Q: The target is a nuclear transport factor 2 family protein from Streptomyces.

Target sequence: MTTDHEDKTAIADVLTRYSTAIDRRDWSLYRTCFTDDIQADFPTGAWKNLEDLASFMEEWHANLGLTVHHVNNIVITVDGDTATSRCYGNANIQTSREHPERVLNLHGFYDDTLVRTPDGWKISQRTAKVVSAVLEKSSELSLVSRP

Starting minibinder: MTKQGAIILLRMLMMSMKEPGKDYYEQVKDLLTDKQKKAAEENFAAKTKEEEYKAHDKFVDATLEAQ

In silico complex, binder last:
């Protein structure tokens, strides 16, 4: 039997793995965050299974430049083999590889239900809400590689 | 829904959900400039990924100009 702290650490790892997977374009790693029957409700649509969700995410990111997703302000409640969480998410998104100075900045939050599986904790329901979205031009000076 | 929010959601939809994106565009097009509308319509009519991406870039440019 795991402690509450161990479960919260494992769940936080799932939430941050989501961001890592997207930013790496590692769609195999992305799929490890969710149950096969994930119920997802995003501003861009609703999905009732993992393959449809992951396919959409892969297509949406296919021509973007660099992306940086952050997950913070994580609150987790564990109840046996289920958990709920709220976290803030933000993303800095270069809208195309050809124009890295055009950045979409998103701020919002995720409300998640998670379940313990033989392969670890996974998200079974996710609602994503966008609080603000700003499109802007960044400085021509860059501390990161251009695509 | 705010004008800015509608524009951003439409932009998100233009890249990978053509039928839902077209439906949403019809709901919000009165909030868009002529350049934004032209770029969105070019995106939905595109026959190749290259054309899609170019039209999406035009939409981003038009949105930056309108801000």
């Amino acid at each position: 039997m795991t402690t509450d702290h161990e479960d919260k650490t494992a769940i936080a790892d799932v939430l941050t793995r989501y961001s890592t997977a997207i930013d790496r374009r590692d769609w195999s790693l992305y799929r490890t965050c969710f149950t096969d029957d994930i119920q997802a409700d995003f501003p861009t649509g609703a999905w009732k299974n993992l393959e449809d969700l992951a396919s959409f995410m892969e297509e949406w990111h296919a021509n973007l430049g660099l992306t940086v997703h952050h997950v913070n302000n994580i609150v987790i409640t564990v109840d046996g083999d289920t958990a709920t969480s709220r976290c803030y998410g933000n993303a800095n998104i270069q809208t195309s590889r050809e124009h890295p100075e055009r950045v979409l900045n998103l701020h919002g939050f995720y409300d998640d239900t998670l379940v313990r599986t033989p392969d670890g904790w996974k998200i079974s329901q996710r609602t994503a809400k966008v609080v603000s979205a700003v499109l802007e031009k960044s400085s021509e000076l860059s501390l990161v590689s251009r695509p | 829904m705010t004008k800015q929010g509608a524009i951003i959601l439409l932009r998100m939809l233009m890249m990978s959900m053509k039928e839902p994106g077209k439906d949403y565009y019809e709901q919000v097009k009165d909030l868009l400039t002529d350049k934004q509308k032209k770029a969105a319509e070019e995106n939905f009519a595109a026959k190749t990924k290259e054309e899609e991406y170019k039209a999406h870039d035009k939409f981003v440019d038009a949105t930056l100009e309108a801000q």

A: All structures and binding effects here are computed, and none are measured.

Q: What do Y53→F and D61→M, in the binder's fourth helix, do?

A: Computed binding goes down. In the parent, Y53 rests against target N63 and D61 forms a salt bridge with target R102. The swaps remove a hydroxyl and a charge, but the new design has no reliable pose to show which loss matters.

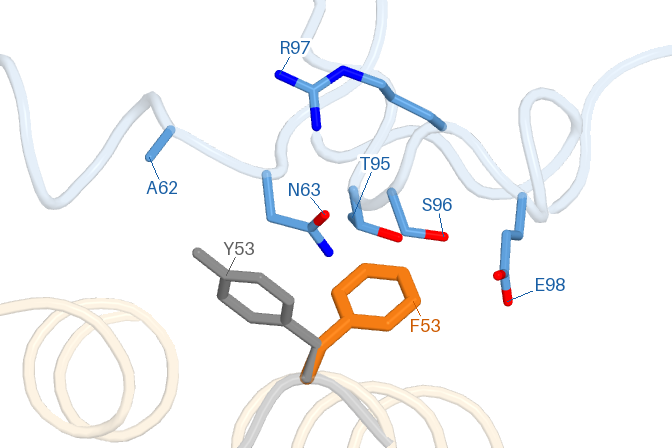
Y53→F overlaid on the parent's pose near target N63 and E98, with old side chains gray, new ones orange and target residues blue throughout the close-ups. These views use one predicted model apiece and draw its polar contacts as dashes; a bond that most other predictions lack is treated as absent in the text.

Q: What about Y53→W, with Q4→H in the first helix?

A: This is a poorer predicted binder. Q4 has no stable contact to lose, while tryptophan enlarges the ring that meets target N63. Crowding is possible, but the placement is uncertain.

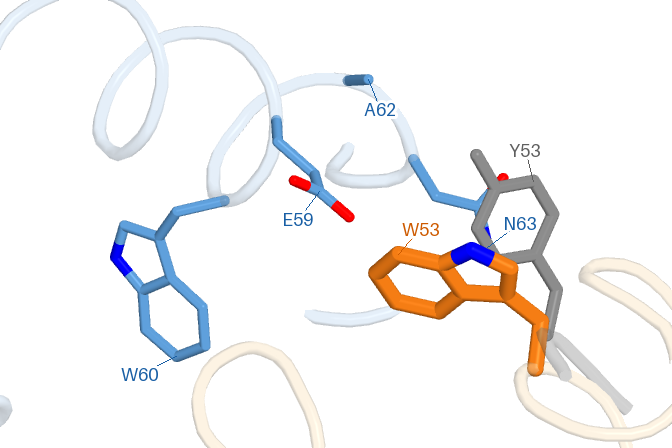
Y53→W near target E59, W60, A62 and N63.

Q: And K49→Y with L64→M, in the fourth helix?

A: The calculation disfavors them. Tyrosine cannot keep K49's salt bridge to target E59, and methionine replaces a leucine nestled against target R102, L135, E136 and K137. No dependable pose emerges.

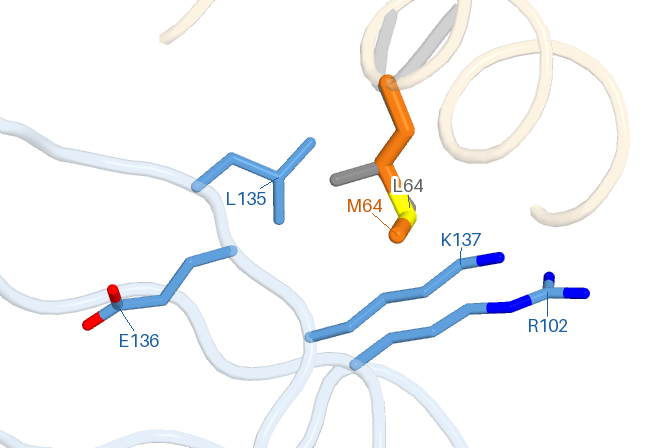
L64→M overlaid on the parent's pose beside target R102, L135, E136 and K137.

Q: How do K49→Q and Y53→N fare?

A: Computed binding drops. These neutral, polar side chains give up the charge facing target E59 and the ring against target N63. Either could matter, as the binder's position is unresolved.

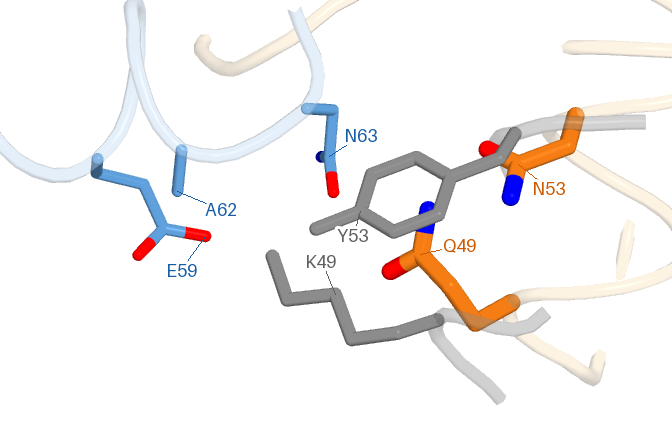
Y53→N and K49→Q near target E59, A62 and N63.

Q: What follows from M12→Y, M15→F, D57→H and L64→V?

A: The design is disfavored. In the parent's first helix, M12 has no steady partner and M15 only grazes target W60. Histidine removes D57's charge near the similarly negative target E98, while valine shortens the well-packed binder L64. Without a trustworthy pose, these effects cannot be separated.

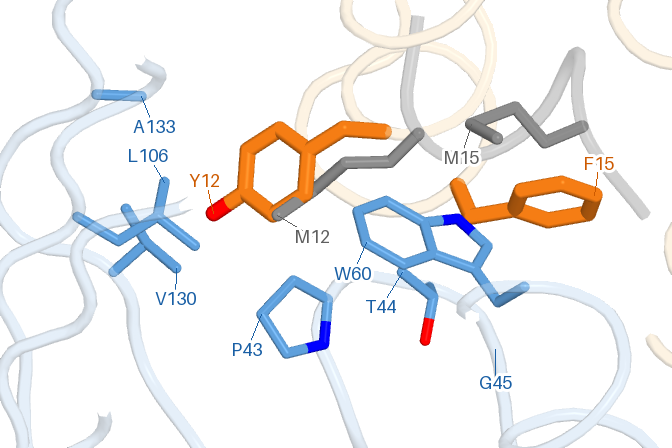
M12→Y and M15→F near target P43, T44, W60 and L106.

Q: Take L9→D, Y53→S, D57→Q and Q67→Y.

A: They give a poorer predicted binder, again with no settled pose. L9 has no regular contact, but Y53's ring against target N63 goes, as does the terminal glutamine that hydrogen-bonds to target L135's backbone. Any relief from neutralizing D57 near target E98 is evidently not enough.

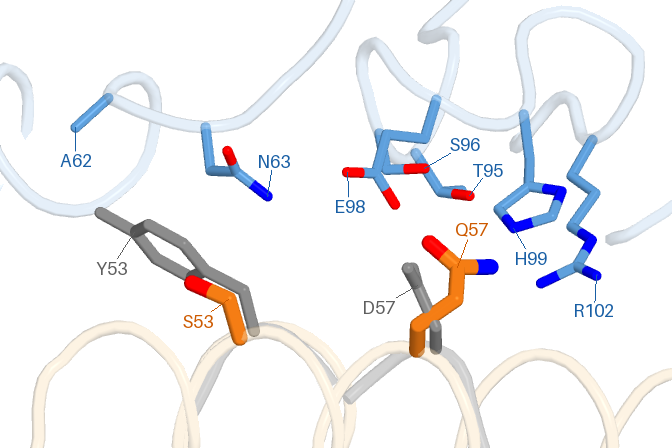
D57→Q and Y53→S overlaid on the parent's pose near target N63, S96, E98 and R102.

Q: What about Q4→Y, M17→L, V60→M and L64→H?

A: Computed binding falls. The parent's loop residue M17 lies against target W47 and F56, and its V60 and L64 both cover target R102 and L135. Polar histidine may suit that leucine surface less well, though the pose is too uncertain to tell.

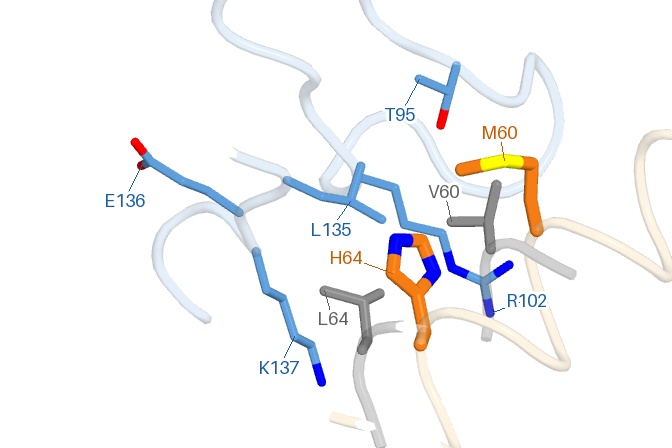
L64→H and V60→M near target T95, R102, L135 and K137.

Q: What happens with S16→G, in the first helix, and D61→E?

A: Computed binding rises sharply, and this design becomes the parent. Glycine gives up serine's contact with target E59, and E61 only brushes target R102, where D61 made a salt bridge. The binder shifts, bringing its I7 onto target A133, V134 and L135. Removing a side chain may let the helix settle differently, but neither swap is tested alone.

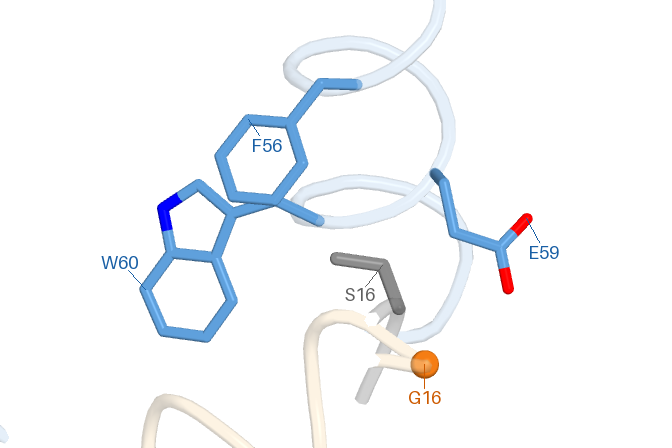
S16→G near target F56, E59 and W60.

Q: How about M15→Q, V60→H, E61→D and T63→V?

A: The calculation strongly disfavors them, and finds no reliable pose. The parent's M15 now packs against target T44, F56 and W60, its V60 against T95, R102 and L135, and its T63 against L135. Making positions 15 and 60 polar plausibly weakens that largely hydrophobic packing.

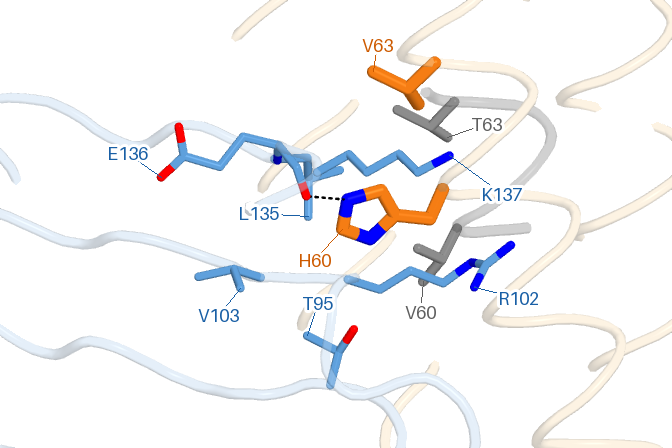
V60→H and T63→V near target T95, R102 and L135.

Q: And M15→F with M17→R?

A: That is a poorer predicted binder. F15 keeps methionine's partners, and R17 trades light contact with target T44 and F56 for light contact with A46 and W47. Binder M14 gains target L64, but M14 and V60 both lose target T95, which may contribute.

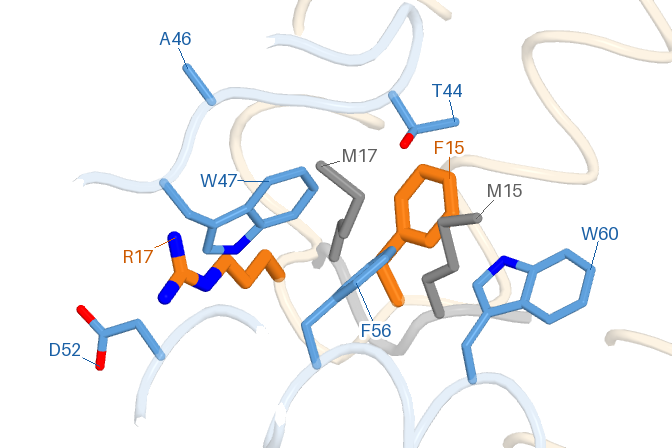
M15→F and M17→R near target T44, W47, F56 and W60.

Q: What do M17→L and D57→Q do?

A: Computed binding drops steeply, leaving no dependable pose. M17 only skims target T44 and F56, whereas D57 in this parent hydrogen-bonds to target S96 and has a backbone hydrogen bond with R102. The aspartate may be useful despite nearby target E98, although leucine could share the blame.

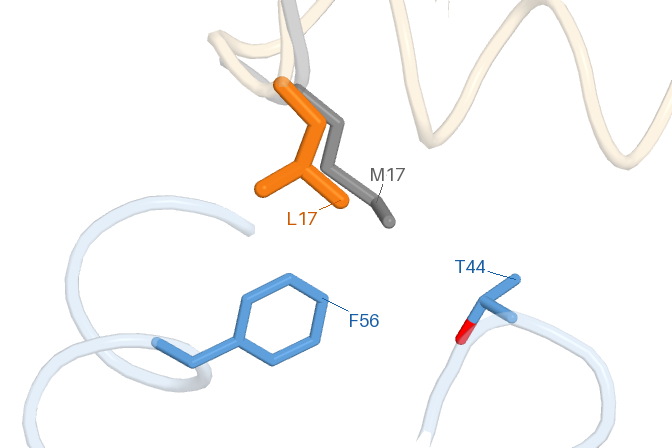
M17→L overlaid on the parent's pose beside target T44 and F56.

Q: What comes of Q4→T, R11→F, M14→F and F44→I?

A: The design is heavily disfavored. T4 loses glutamine's hydrogen bond to target A133's backbone, and binder V60 loses target T95. F11 keeps target T44 and W60 while trading L104 for L106, and F14 adds target L64 and a backbone hydrogen bond with W60. Binder position 44, in the third helix, stays off the interface. The added aromatic contacts do not offset the losses.

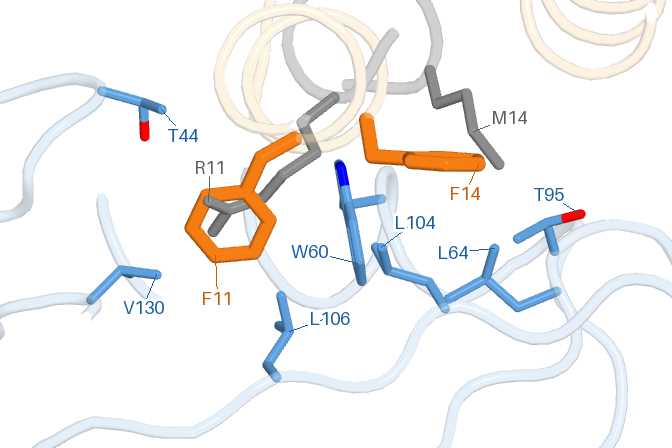
R11→F and M14→F near target T44, W60, L64, L104 and L106.

Q: What about R11→M, with D23→E in the second helix?

A: This is a much better predicted binder and becomes the parent. Arginine lay against target T44, W60 and L104, while methionine settles on L104 and L135. The pose moves: binder I8 replaces I7 on target A133 and V134, and M12 reaches target T44. A flexible, uncharged chain plausibly suits those leucines. Position 23 makes no steady contact either way, though its swap cannot be excluded.

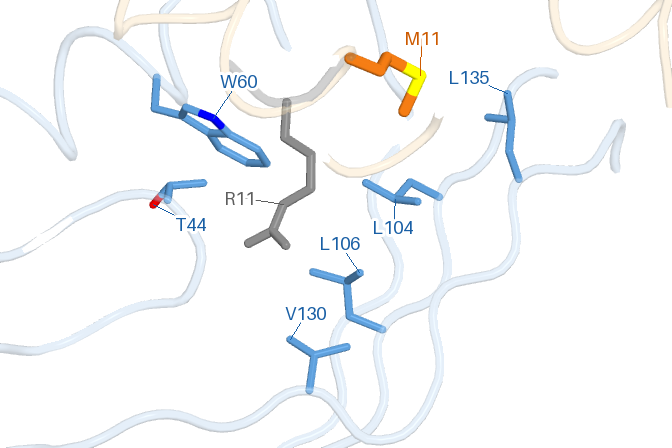
R11→M near target T44, W60, L104 and L135.

Q: How do L13→Y, M17→Y, D57→A and E61→D fare?

A: Computed binding goes far down. The tyrosines merely keep existing partners, target T44 for position 13 and T44, W47 and F56 for position 17. A57 loses the hydrogen bonds with target S96 and R102, and the shorter D61 keeps its salt bridge to R102 but not its packing. Those losses may outweigh binder L9's new contact with target P43.

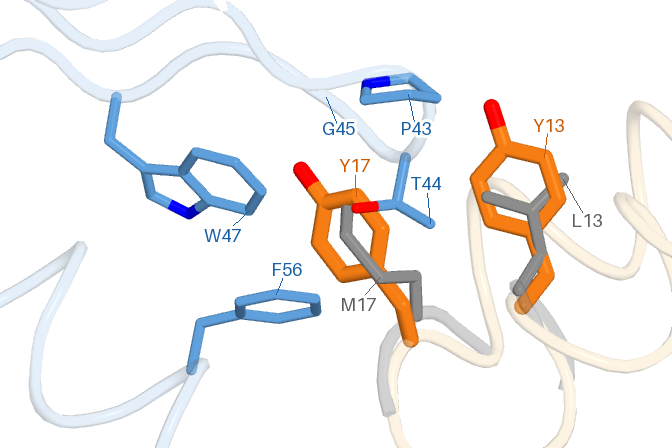
M17→Y and L13→Y near target P43, T44, W47 and F56.

Q: And M17→G, N43→L, H56→I and K58→D?

A: The calculation favors this design, so it becomes the parent. G17 abandons methionine's packing on target T44, W47 and F56 and just grazes E59. Binder P20 now meets target F56, L9 meets P43, and I8 moves to L135. Glycine may free the loop to rearrange, but the other swaps, which make no steady target contact, could act through the binder's fold.

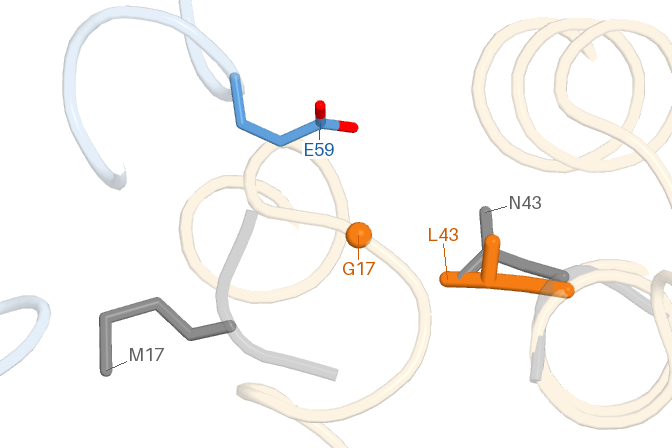
M17→G and N43→L with target E59, the old binder overlaid on the new pose.

Q: What do L13→W and V60→I bring?

A: Computed binding declines. W13 keeps target T44 and adds a hydrogen bond to P43's backbone, I60 adds target T95, and binder D57 gains a salt bridge to R102. Binder P20 leaves target F56, but otherwise the contacts explain little of the decline.

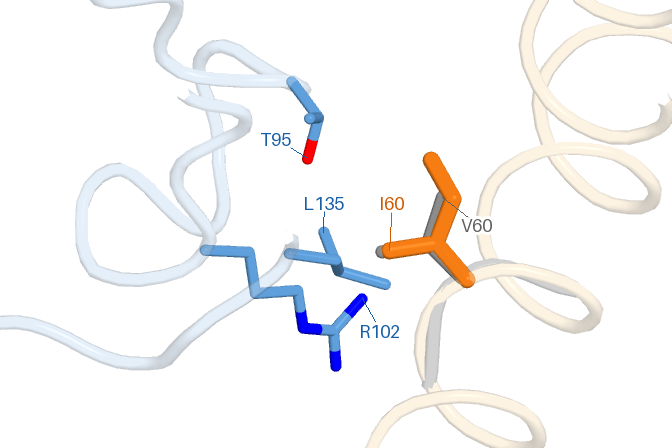
V60→I beside target T95, R102 and L135.

Q: What about I8→Y, M11→V, M12→W and K49→R?

A: They make a far poorer predicted binder. Y8 spreads from target L135 to A133 and V134, V11 keeps methionine's partners, and W12 adds target P43 and V130. R49 retains the salt bridge to target E59. However, the backbone hydrogen bond between binder position 12 and target W60 disappears, and binder L9 and P20 lose target P43 and F56. The larger rings may unseat the helix.

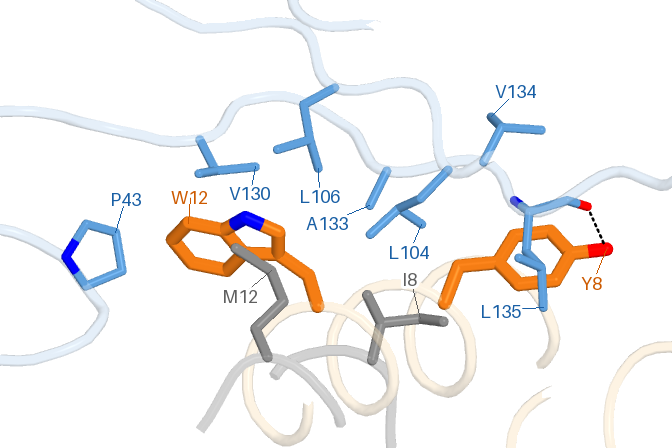
M12→W and I8→Y near target P43, L104, L106, A133 and L135.

Q: How do L9→Y, E52→D, V60→Q and E61→Q do?

A: The design is disfavored. Y9 adds a hydrogen bond to target P43's backbone, and D52 withdraws a negative charge from target E59. But Q60 trades packing on target L135 for hydrogen bonds to T95 and R102, and Q61 reduces a salt bridge with R102 to a hydrogen bond. These may be poor exchanges, and binder P20 also loses target F56.

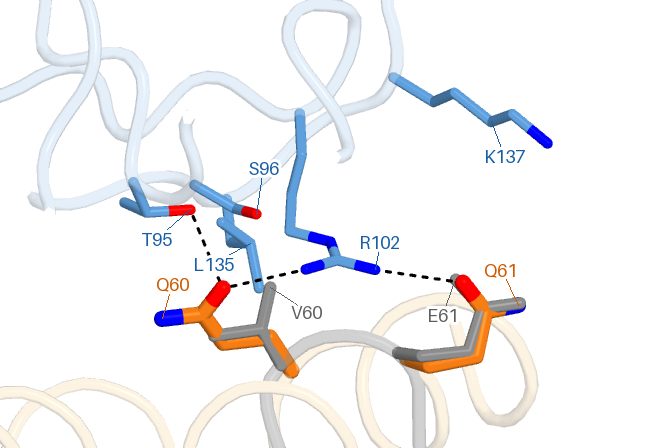
V60→Q and E61→Q near target T95, R102 and L135.

Q: What happens with G16→S and Q27→K?

A: Computed binding goes down. Where glycine lightly touches target F56, E59 and W60, serine packs on F56 and hydrogen-bonds to W60, yet binder I8 loses target L135 and P20 loses F56. Position 27, in the second helix, has no steady contact. Both comparisons at position 16 favor glycine, suggesting tight space, though each includes another swap.

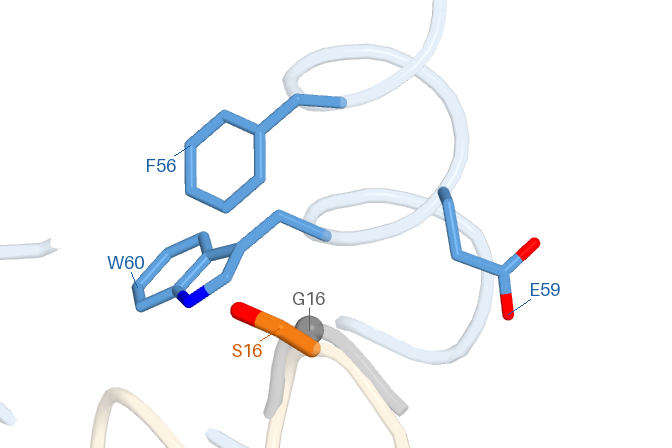
G16→S beside target F56, E59 and W60.

Q: Which design is best overall?

A: The one carrying S16→G, D61→E, R11→M, D23→E, M17→G, N43→L, H56→I and K58→D. It is a far better predicted binder than the start, with a confidently modelled interface.

Final sequence: MTKQGAIILLMMLMMGGKEPGKEYYEQVKDLLTDKQKKAAEELFAAKTKEEEYKAIDDFVEATLEAQ

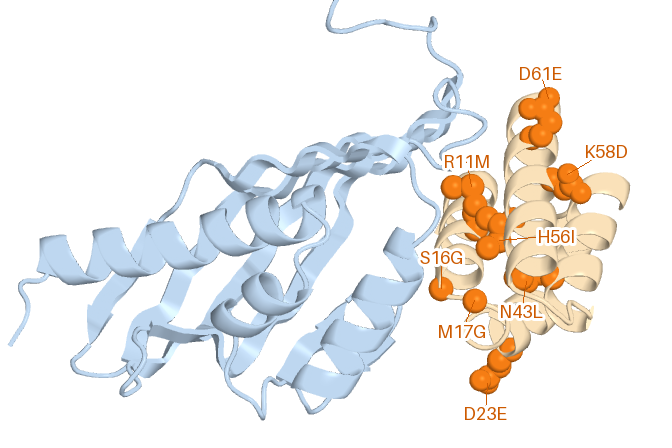
The final complex, with the target pale blue, the binder pale orange and side chains that differ from the start as orange spheres.

Q: What does this target want from a binder?

A: The predictions favor aliphatic side chains along the first helix. M11 and I8 cover target L135, with M11 also on L104; M12 sits among target T44, W60, L104 and L106; M15 meets W60; and L9 and L13 meet P43 and T44. Glycines at binder positions 16 and 17 are favored, with P20 on target F56.

Along the fourth helix and tail, the calculation favors V60, T63 and L64 against target L135, and Q67 hydrogen-bonded to its backbone. K49 pairs with target E59, E61 pairs with R102, D57 hydrogen-bonds to S96, and Y53 rests on N63.

Designs that put aromatic rings into the first helix, make positions 15 or 60 polar, or neutralize K49, D57 or E61 are disfavored, although these swaps always come with others. Extra contacts alone do not signal better predicted binding, especially when existing packing is lost.